# Mutating a minibinder against a Bacillota protein

The target was an aryl-sulfate sulfotransferase N-terminal domain-containing protein from Bacillota.

Target sequence: MTNPYGTNTTSVYMYFKTSDELQATYTIHCEGYNDFSRTLNNNTLSGYTTNHEYLLVGAISGQINTITVTLTNKQGNPVDTLSWSYNAPSLQGGD

Starting minibinder: QEFINFGNVALLPPQTIKLKDGSTAEISILAMAAKEDGDDDDSPKTRAMRAIAKLVDKQDEKSLKITRKYVKIIRKYVKKKLAKLQ

Backbone model:
């Protein structure tokens, strides 16, 4: 099993915008592995923003991963949850 | 909507989602894999992916600005590949 930060690293660049200032937490689930979660910080001091541009880690290369993003407002209430499943790329893919 | 894989890159085509607050968001997702110490390909795409891999864990504006630069290189590669499929 490769370390997510090691030689077989897979990264996910994600970009989206929201009307309100929200803070994002993401979880990556891959069958057979412990979930990886992180509260996302951006360049604002509060961690709440309308512009969401992130470089995510924790995906297991070559397997199906599910990314879930939970958005919370400044009052601490959940606003929305977004989810995607994908085959994470491996280092020796074609081209 | 499914990711489209091109070797060591996977792309979620742009999609519009509606949030509970009534707003819409356009989302772009680009997944990529790179060696930290790779010598088997020195193309601009591979160099960009390696550079981004070294920037993981950093969320400051300087690192994101650098990341955006390299993502543009990778997106150009993906656009070229998609054009060949049409």

Every structure and outcome here was computed, and none rests on a binding measurement.

## Round 1: V to Y at position 9, A to F at 33, I to Y at 52, L to R at 64

We began with the binder's A33, which sat against target P89, S90 and L91. Its I52 rested on target L55, while V9 and L64 only brushed the target.

The modelled interface deteriorated sharply. F33 reached target T10 but left S90, Y52 kept the old contact, and the other two offered little. The ring at 33 may have been too bulky, though four simultaneous mutations left that uncertain.

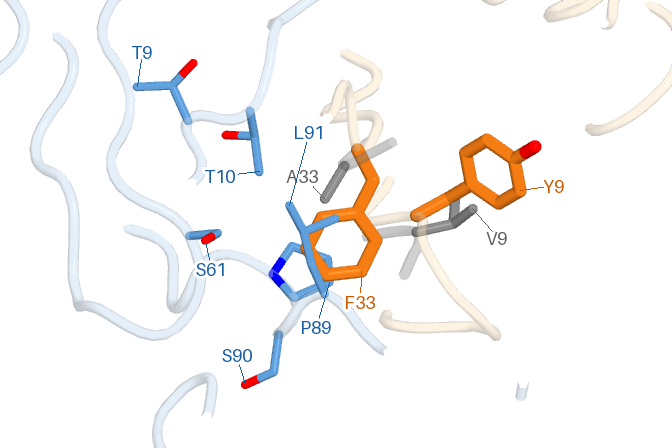
A to F at position 33 and V to Y at 9 near target T10, P89 and L91, with old side chains gray, new ones orange and target residues blue. Throughout, dashed lines are the polar contacts of just the one model drawn; some don't hold up in repeat predictions, and the text doesn't count them.

## Round 2: D to Q at position 40, E to A at 61, R to Q at 68, V to T at 71

On the binder's second helix, R68 formed a salt bridge with target E53, and V71 leaned on target Y13. D40 and E61 were peripheral.

By the model, this variant was far less likely to bind. Q68 let go of E53, and although T71 touched that glutamate and binder R75 took over the salt bridge, they apparently could not compensate.

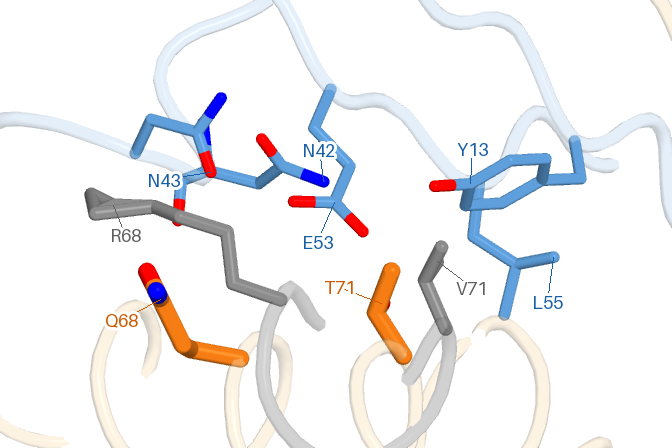
V to T at position 71 and R to Q at 68 near target Y13 and E53, with the old binder laid onto the new pose.

## Round 3: D to N at position 21, M to F at 32

Binder D21 lay near a like charge, target D20, while M32 paired through its backbone with target S11.

The modelled interface held level, so we kept the starting design. N21 removed the charge and met target V79, but binder S23 lost its hydrogen bond to target S19. F32 preserved the pairing, as we might expect of a backbone interaction.

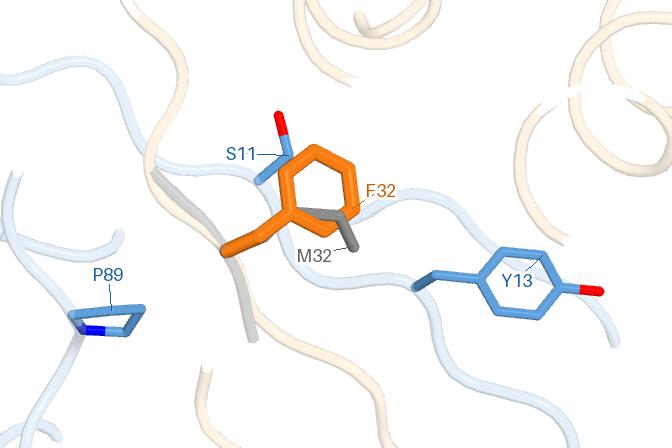
M to F at position 32 beside target S11, Y13 and P89.

## Round 4: N to Q at position 8, E to L at 36, D to G at 57, T to P at 67

Here the binder's D57 had a salt bridge to target R38, and T67 touched target Y13. N8 and E36 skimmed target loops.

The modelled interface deteriorated. Q8 found target L91, but the binder shifted and both G57 and P67 lost contact. Proline lacks the backbone NH that a helix uses, making it a reasonable suspect.

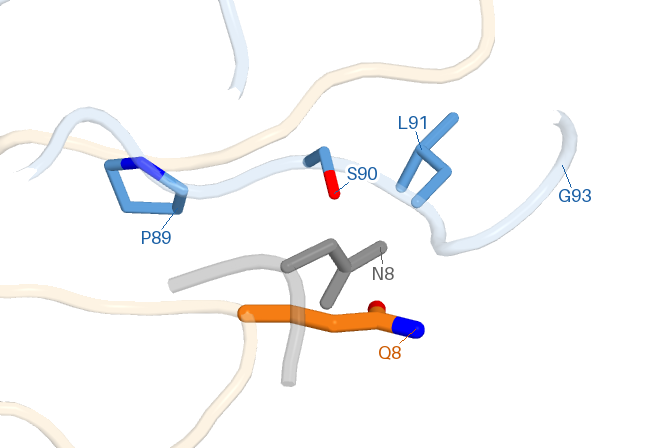
N to Q at position 8 beside target P89, S90 and L91.

## Round 5: V to I at position 9, R to H at 68

We returned to binder V9, which grazed target P89, and R68, the partner of target E53.

This design was about as likely to bind, by the model, and was set aside. I9 behaved like valine, while H68 hydrogen-bonded to target Y13 and E53. Those bonds may have stood in for the salt bridge.

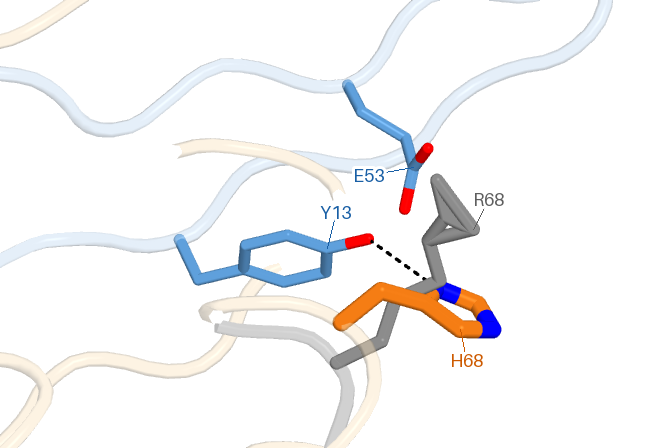
R to H at position 68 with target Y13 and E53.

## Round 6: G to Y at position 7, L to R at 19, D to K at 21, R to K at 68

Binder L19 nestled among target T18, D80 and L82. G7 skirted the target's C-terminal loop, D21 neighboured target D20, and R68 held target E53.

The modelled interface deteriorated badly, and the binder could no longer be placed reliably. Putting a charge into L19's partly hydrophobic site was one possible cause, but we had no contacts to check.

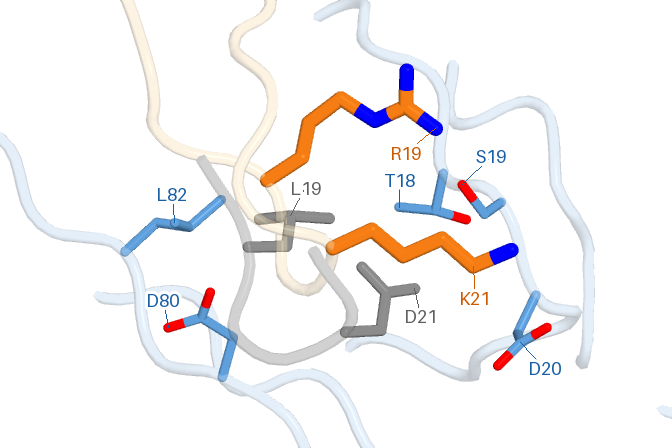
L to R at position 19 and D to K at 21, laid onto the earlier design's pose near target T18, D20, D80 and L82.

## Round 7: K to N at position 20, S to V at 28, I to D at 29, E to S at 61

The binder's I29 lay on target M14 and W84, and S28 paired with the backbone of target Y15. K20 touched target V79 and D80, while E61 grazed target N43.

The model judged binding much less likely and gave no trustworthy arrangement. Burying aspartate against methionine and tryptophan would be costly, so I suspect position 29.

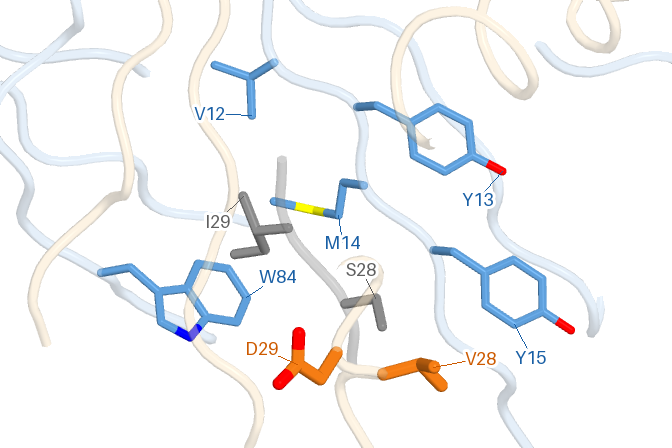
S to V at position 28 and I to D at 29, laid onto the earlier design's pose near target M14, Y15 and W84.

## Round 8: N to A at position 5, L to I at 55, R to Y at 68, R to E at 75

Binder N5 hydrogen-bonded to the backbone of target N87, and R68 bridged to target E53. Binder L55 and R75 made only glancing contacts.

A steep deterioration of the modelled interface followed, with the binder's placement unresolved. Perhaps removing two positive charges and adding a negative one made the helix a poor neighbour for E53.

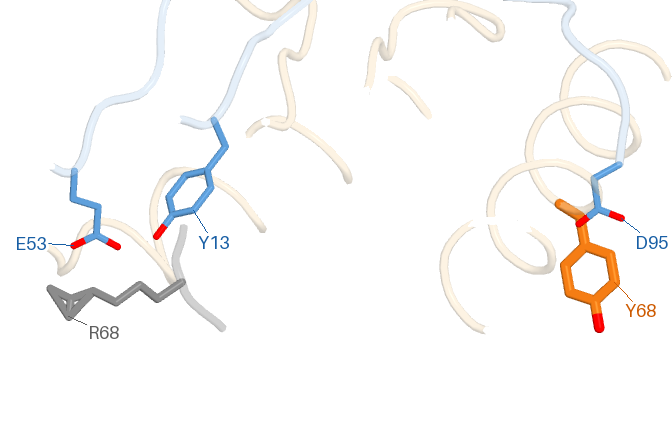
R to Y at position 68, laid onto the earlier design's pose near target Y13 and E53.

## Round 9: D to E at position 21, A to E at 31

The binder's small A31 fitted against target Y86 and P89, and D21 faced target D20.

By the model, the result was less likely to bind. Yet E31 gained hydrogen bonds to target T10 and Y86, and E21 gained one to target S19 while staying near D20. These bonds may not have repaid the cost of confining a charge at 31 beside target V12 and P89.

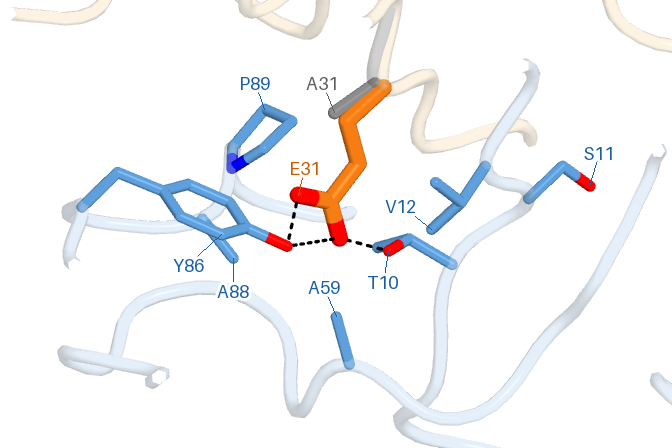
A to E at position 31 among target T10, V12, Y86 and P89.

## Round 10: I to T at position 27, R to L at 75

Binder I27 spanned target M14, F16 and W84, whereas R75 just reached target Y13.

The modelled interface was essentially unchanged, and the starting design stayed. T27 retained only F16, L75 lost touch, and the bonds to target N87 and R38 disappeared. The contacts did not explain this tolerance.

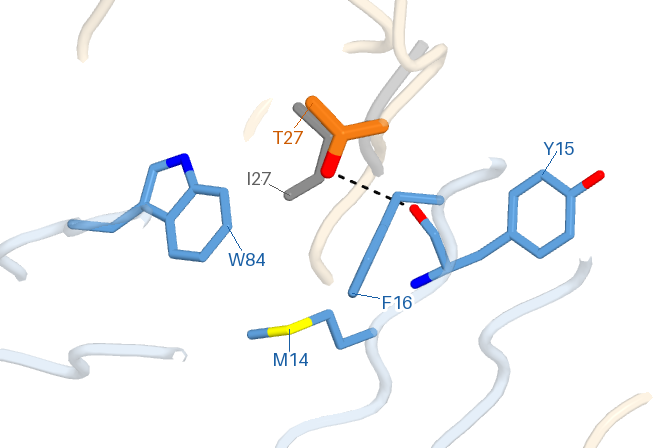
I to T at position 27 near target M14, F16 and W84.

## Round 11: N to G at position 8, A to S at 33

Both binder residues faced target P89, S90 and L91, A33 closely and N8 loosely.

Binding looked no more or less likely to the model, so neither mutation was kept. G8 remained marginal, while S33 hydrogen-bonded to the backbone of target P89. Serine was probably small enough to fit.

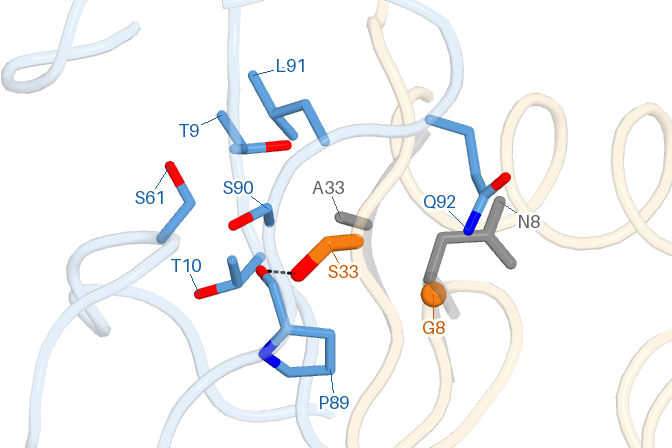
A to S at position 33 and N to G at 8 beside target P89, S90 and L91.

## Round 12: F to D at position 6, L to M at 55, L to M at 64, R to E at 68

Of these binder residues, only R68 engaged the target firmly, through target E53.

The modelled interface deteriorated greatly. The binder moved, M64 and E68 landed on target N41 and N43, and contacts with target Y86, N87 and P89 were lost. Repulsion between E68 and E53 could have driven the shift.

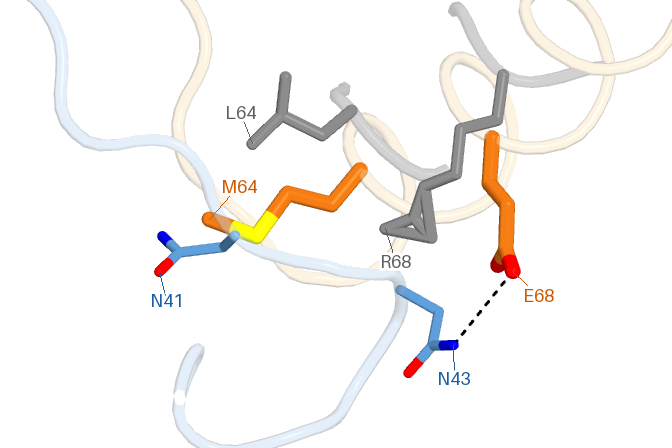
R to E at position 68 and L to M at 64 near target N41 and N43, with the old binder laid onto the new pose.

## Round 13: A to G at position 10, A to L at 33

These two binder alanines both touched target P89, with A33 also meeting S90 and L91.

This pair was far less likely to bind, by the model. G10 made no lasting contact and L33 kept only L91. Neither held P89 any longer, suggesting that a close fit around that proline mattered.

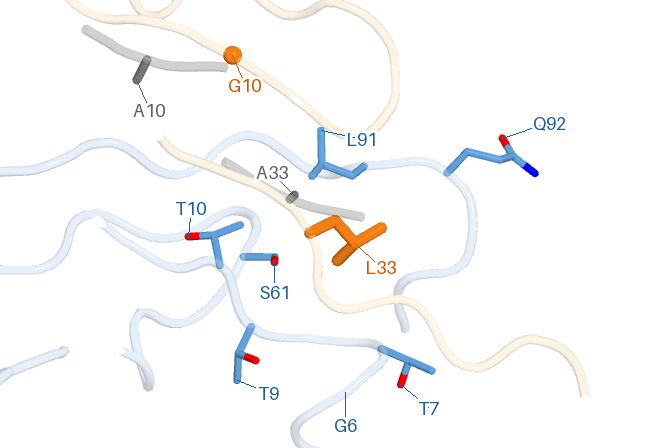
A to L at position 33 and A to G at 10, with target T9, T10 and L91.

## Round 14: G to T at position 7, A to N at 31

Binder G7 passed lightly over the target's C-terminal loop, and A31 abutted target Y86 and P89.

We saw a severe deterioration in the modelled interface, with no dependable placement. Like glutamate earlier, asparagine may have been too large and polar for position 31, although losing glycine's flexibility could also have hurt.

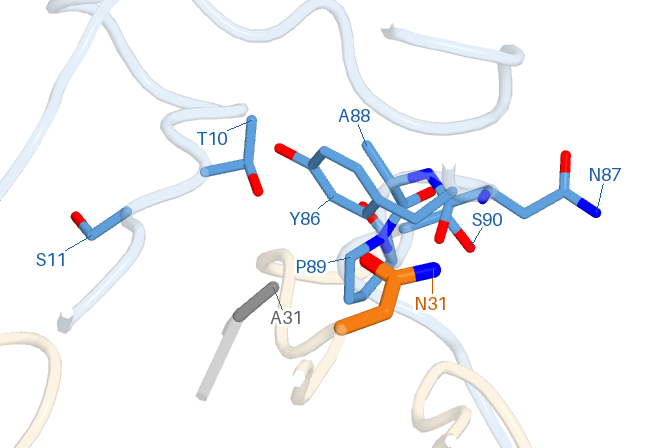
A to N at position 31, laid onto the earlier design's pose near target T10, Y86 and P89.

## Round 15: E to K at position 36, T to V at 67

The binder's E36 brushed target G6 and T7, and T67 rested on target Y13.

The modelled interface improved, and this became the best design so far. K36 grazed target T9 and V67 stayed on Y13, while the salt bridge to target R38 dropped out. Exchanging a hydroxyl for a methyl may have suited the aromatic ring, but the charge reversal could equally have helped.

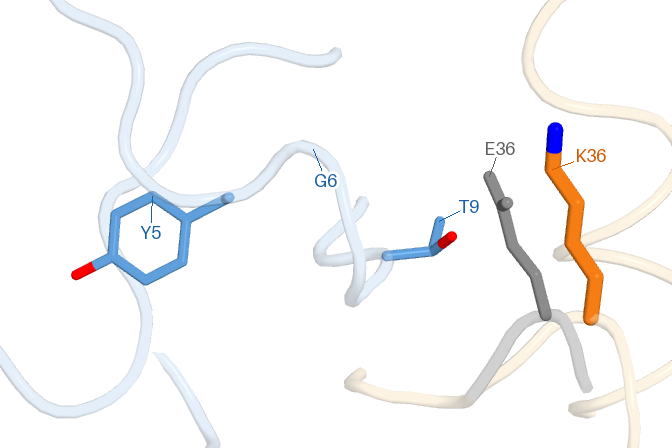
E to K at position 36 near target Y5, G6 and T9.

## Round 16: P to L at position 14, A to M at 25, L to F at 55, Q to N at 59

With K36 and V67 in place, binder A25 scarcely reached target K17 and T18. Binder Q59 hydrogen-bonded to the backbone of target L55, which the binder's own L55 grazed. P14 had no lasting contact.

By the model, this variant was more likely to bind, and all four mutations entered the best design so far. M25 reached target F16, T18 and L82, while N59 kept the hydrogen bond and added target Y54. L14 and F55 offered little contact. Methionine plausibly filled spare hydrophobic space, though its effect was never isolated.

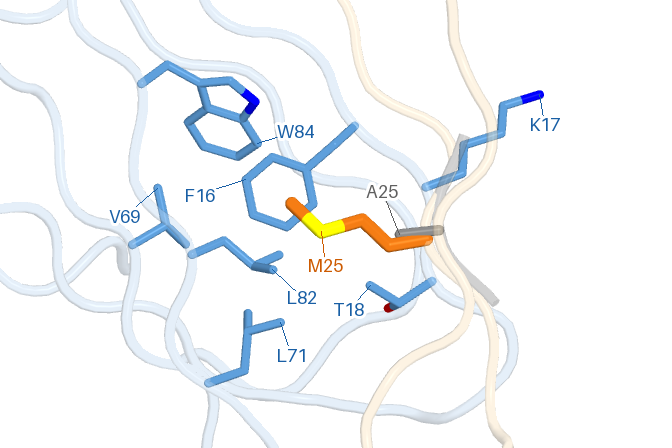
A to M at position 25 among target F16, T18 and L82.

## Round 17: I to Y at position 17, S to Y at 23

Binder I17 sat on target L82, and S23 lightly touched target S19, D20 and V79.

The modelled interface neither improved nor deteriorated appreciably, so the best design so far stood. Y17 added a hydrogen bond to target W84, and Y23 spread over target D20, L22 and V79. Lost contacts with target L71 and D80 may have offset those gains.

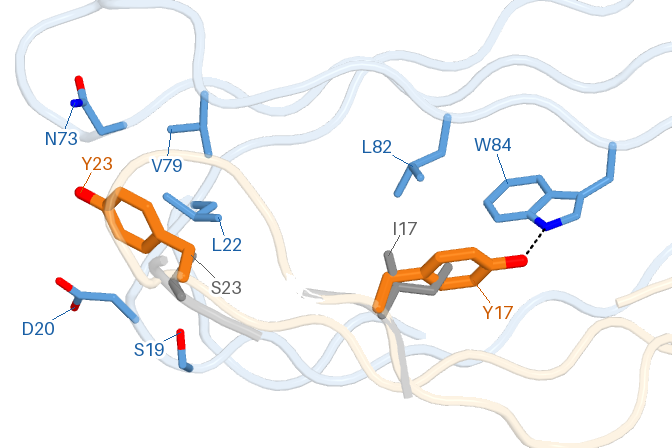
S to Y at position 23 and I to Y at 17 near target D20, L22, V79, L82 and W84.

## Round 18: Q to E at position 15, A to G at 34

By now, binder Q15 only grazed target W84, and A34 skimmed target N8, T9, T10 and L91.

The model found this variant less likely to bind. Both new residues stayed marginal, and binder N59 eased away from target L55. The contacts gave no clear explanation, though glycine might have loosened the loop.

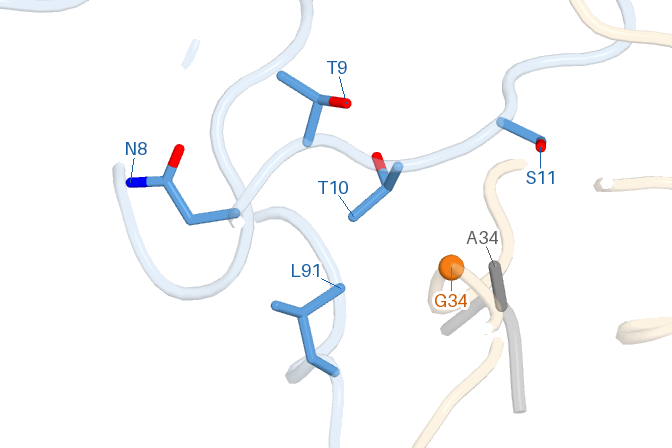
A to G at position 34 near target T9, T10 and L91.

## Round 19: A to M at position 33, L to N at 64

Binder A33 lay along target P89, S90 and L91, and L64 now leaned on target E53.

The modelled interface deteriorated heavily. M33 turned toward target T10, A88 and P89, N64 disengaged, and binder A10 lost P89. Crowding at 33 would fit the phenylalanine and leucine results, though each came with other mutations.

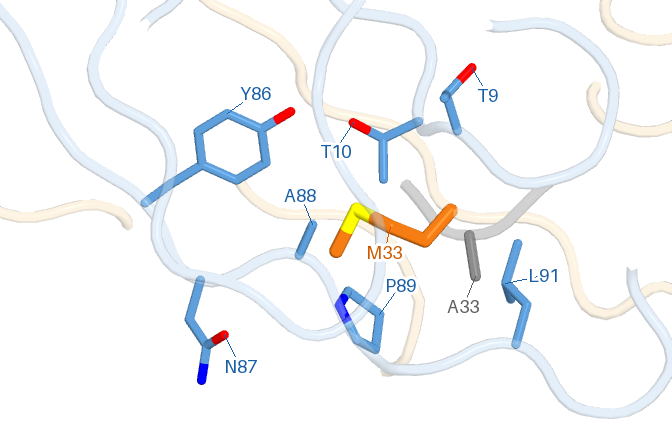
A to M at position 33 near target T10, A88 and P89.

## What this target wanted

The best design overall came from round 16. It carried L14, M25, K36, F55, N59 and V67, and was far more likely to bind than the start, by the model, with a confidently predicted interface.

Final sequence: QEFINFGNVALLPLQTIKLKDGSTMEISILAMAAKKDGDDDDSPKTRAMRAIAKFVDKNDEKSLKIVRKYVKIIRKYVKKKLAKLQ

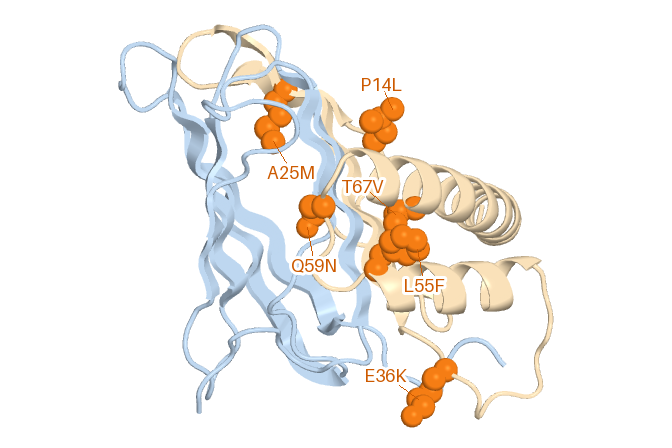
The whole final complex, with the target pale blue, the binder pale orange and side chains differing from the start as orange spheres.

The predictions favored a binder strand pairing through its backbone at positions 24, 26, 28, 30 and 32 with target S19, K17, Y15, Y13 and S11. Alongside it, hydrophobic binder residues F3, L12, I17, L19, M25, I27 and I29 covered the surface around target M14, F16, L82 and W84, although threonine was tolerated at 27.

Near target Y86 and P89, the predictions favored small binder side chains: alanine at 10 and 31, and alanine or serine at 33. On the helix, they favored valines at 67 and 71 against target Y13, and arginine or histidine at 68 for target E53. Binder N5 and N59 supplied hydrogen bonds to the target's backbone, and D57 paired with target R38.

The likely things to avoid, all inferred from combined mutations, were bulk at 33, larger polar residues at 31, charges at 19 or 29, proline at 67 and an acid at 68.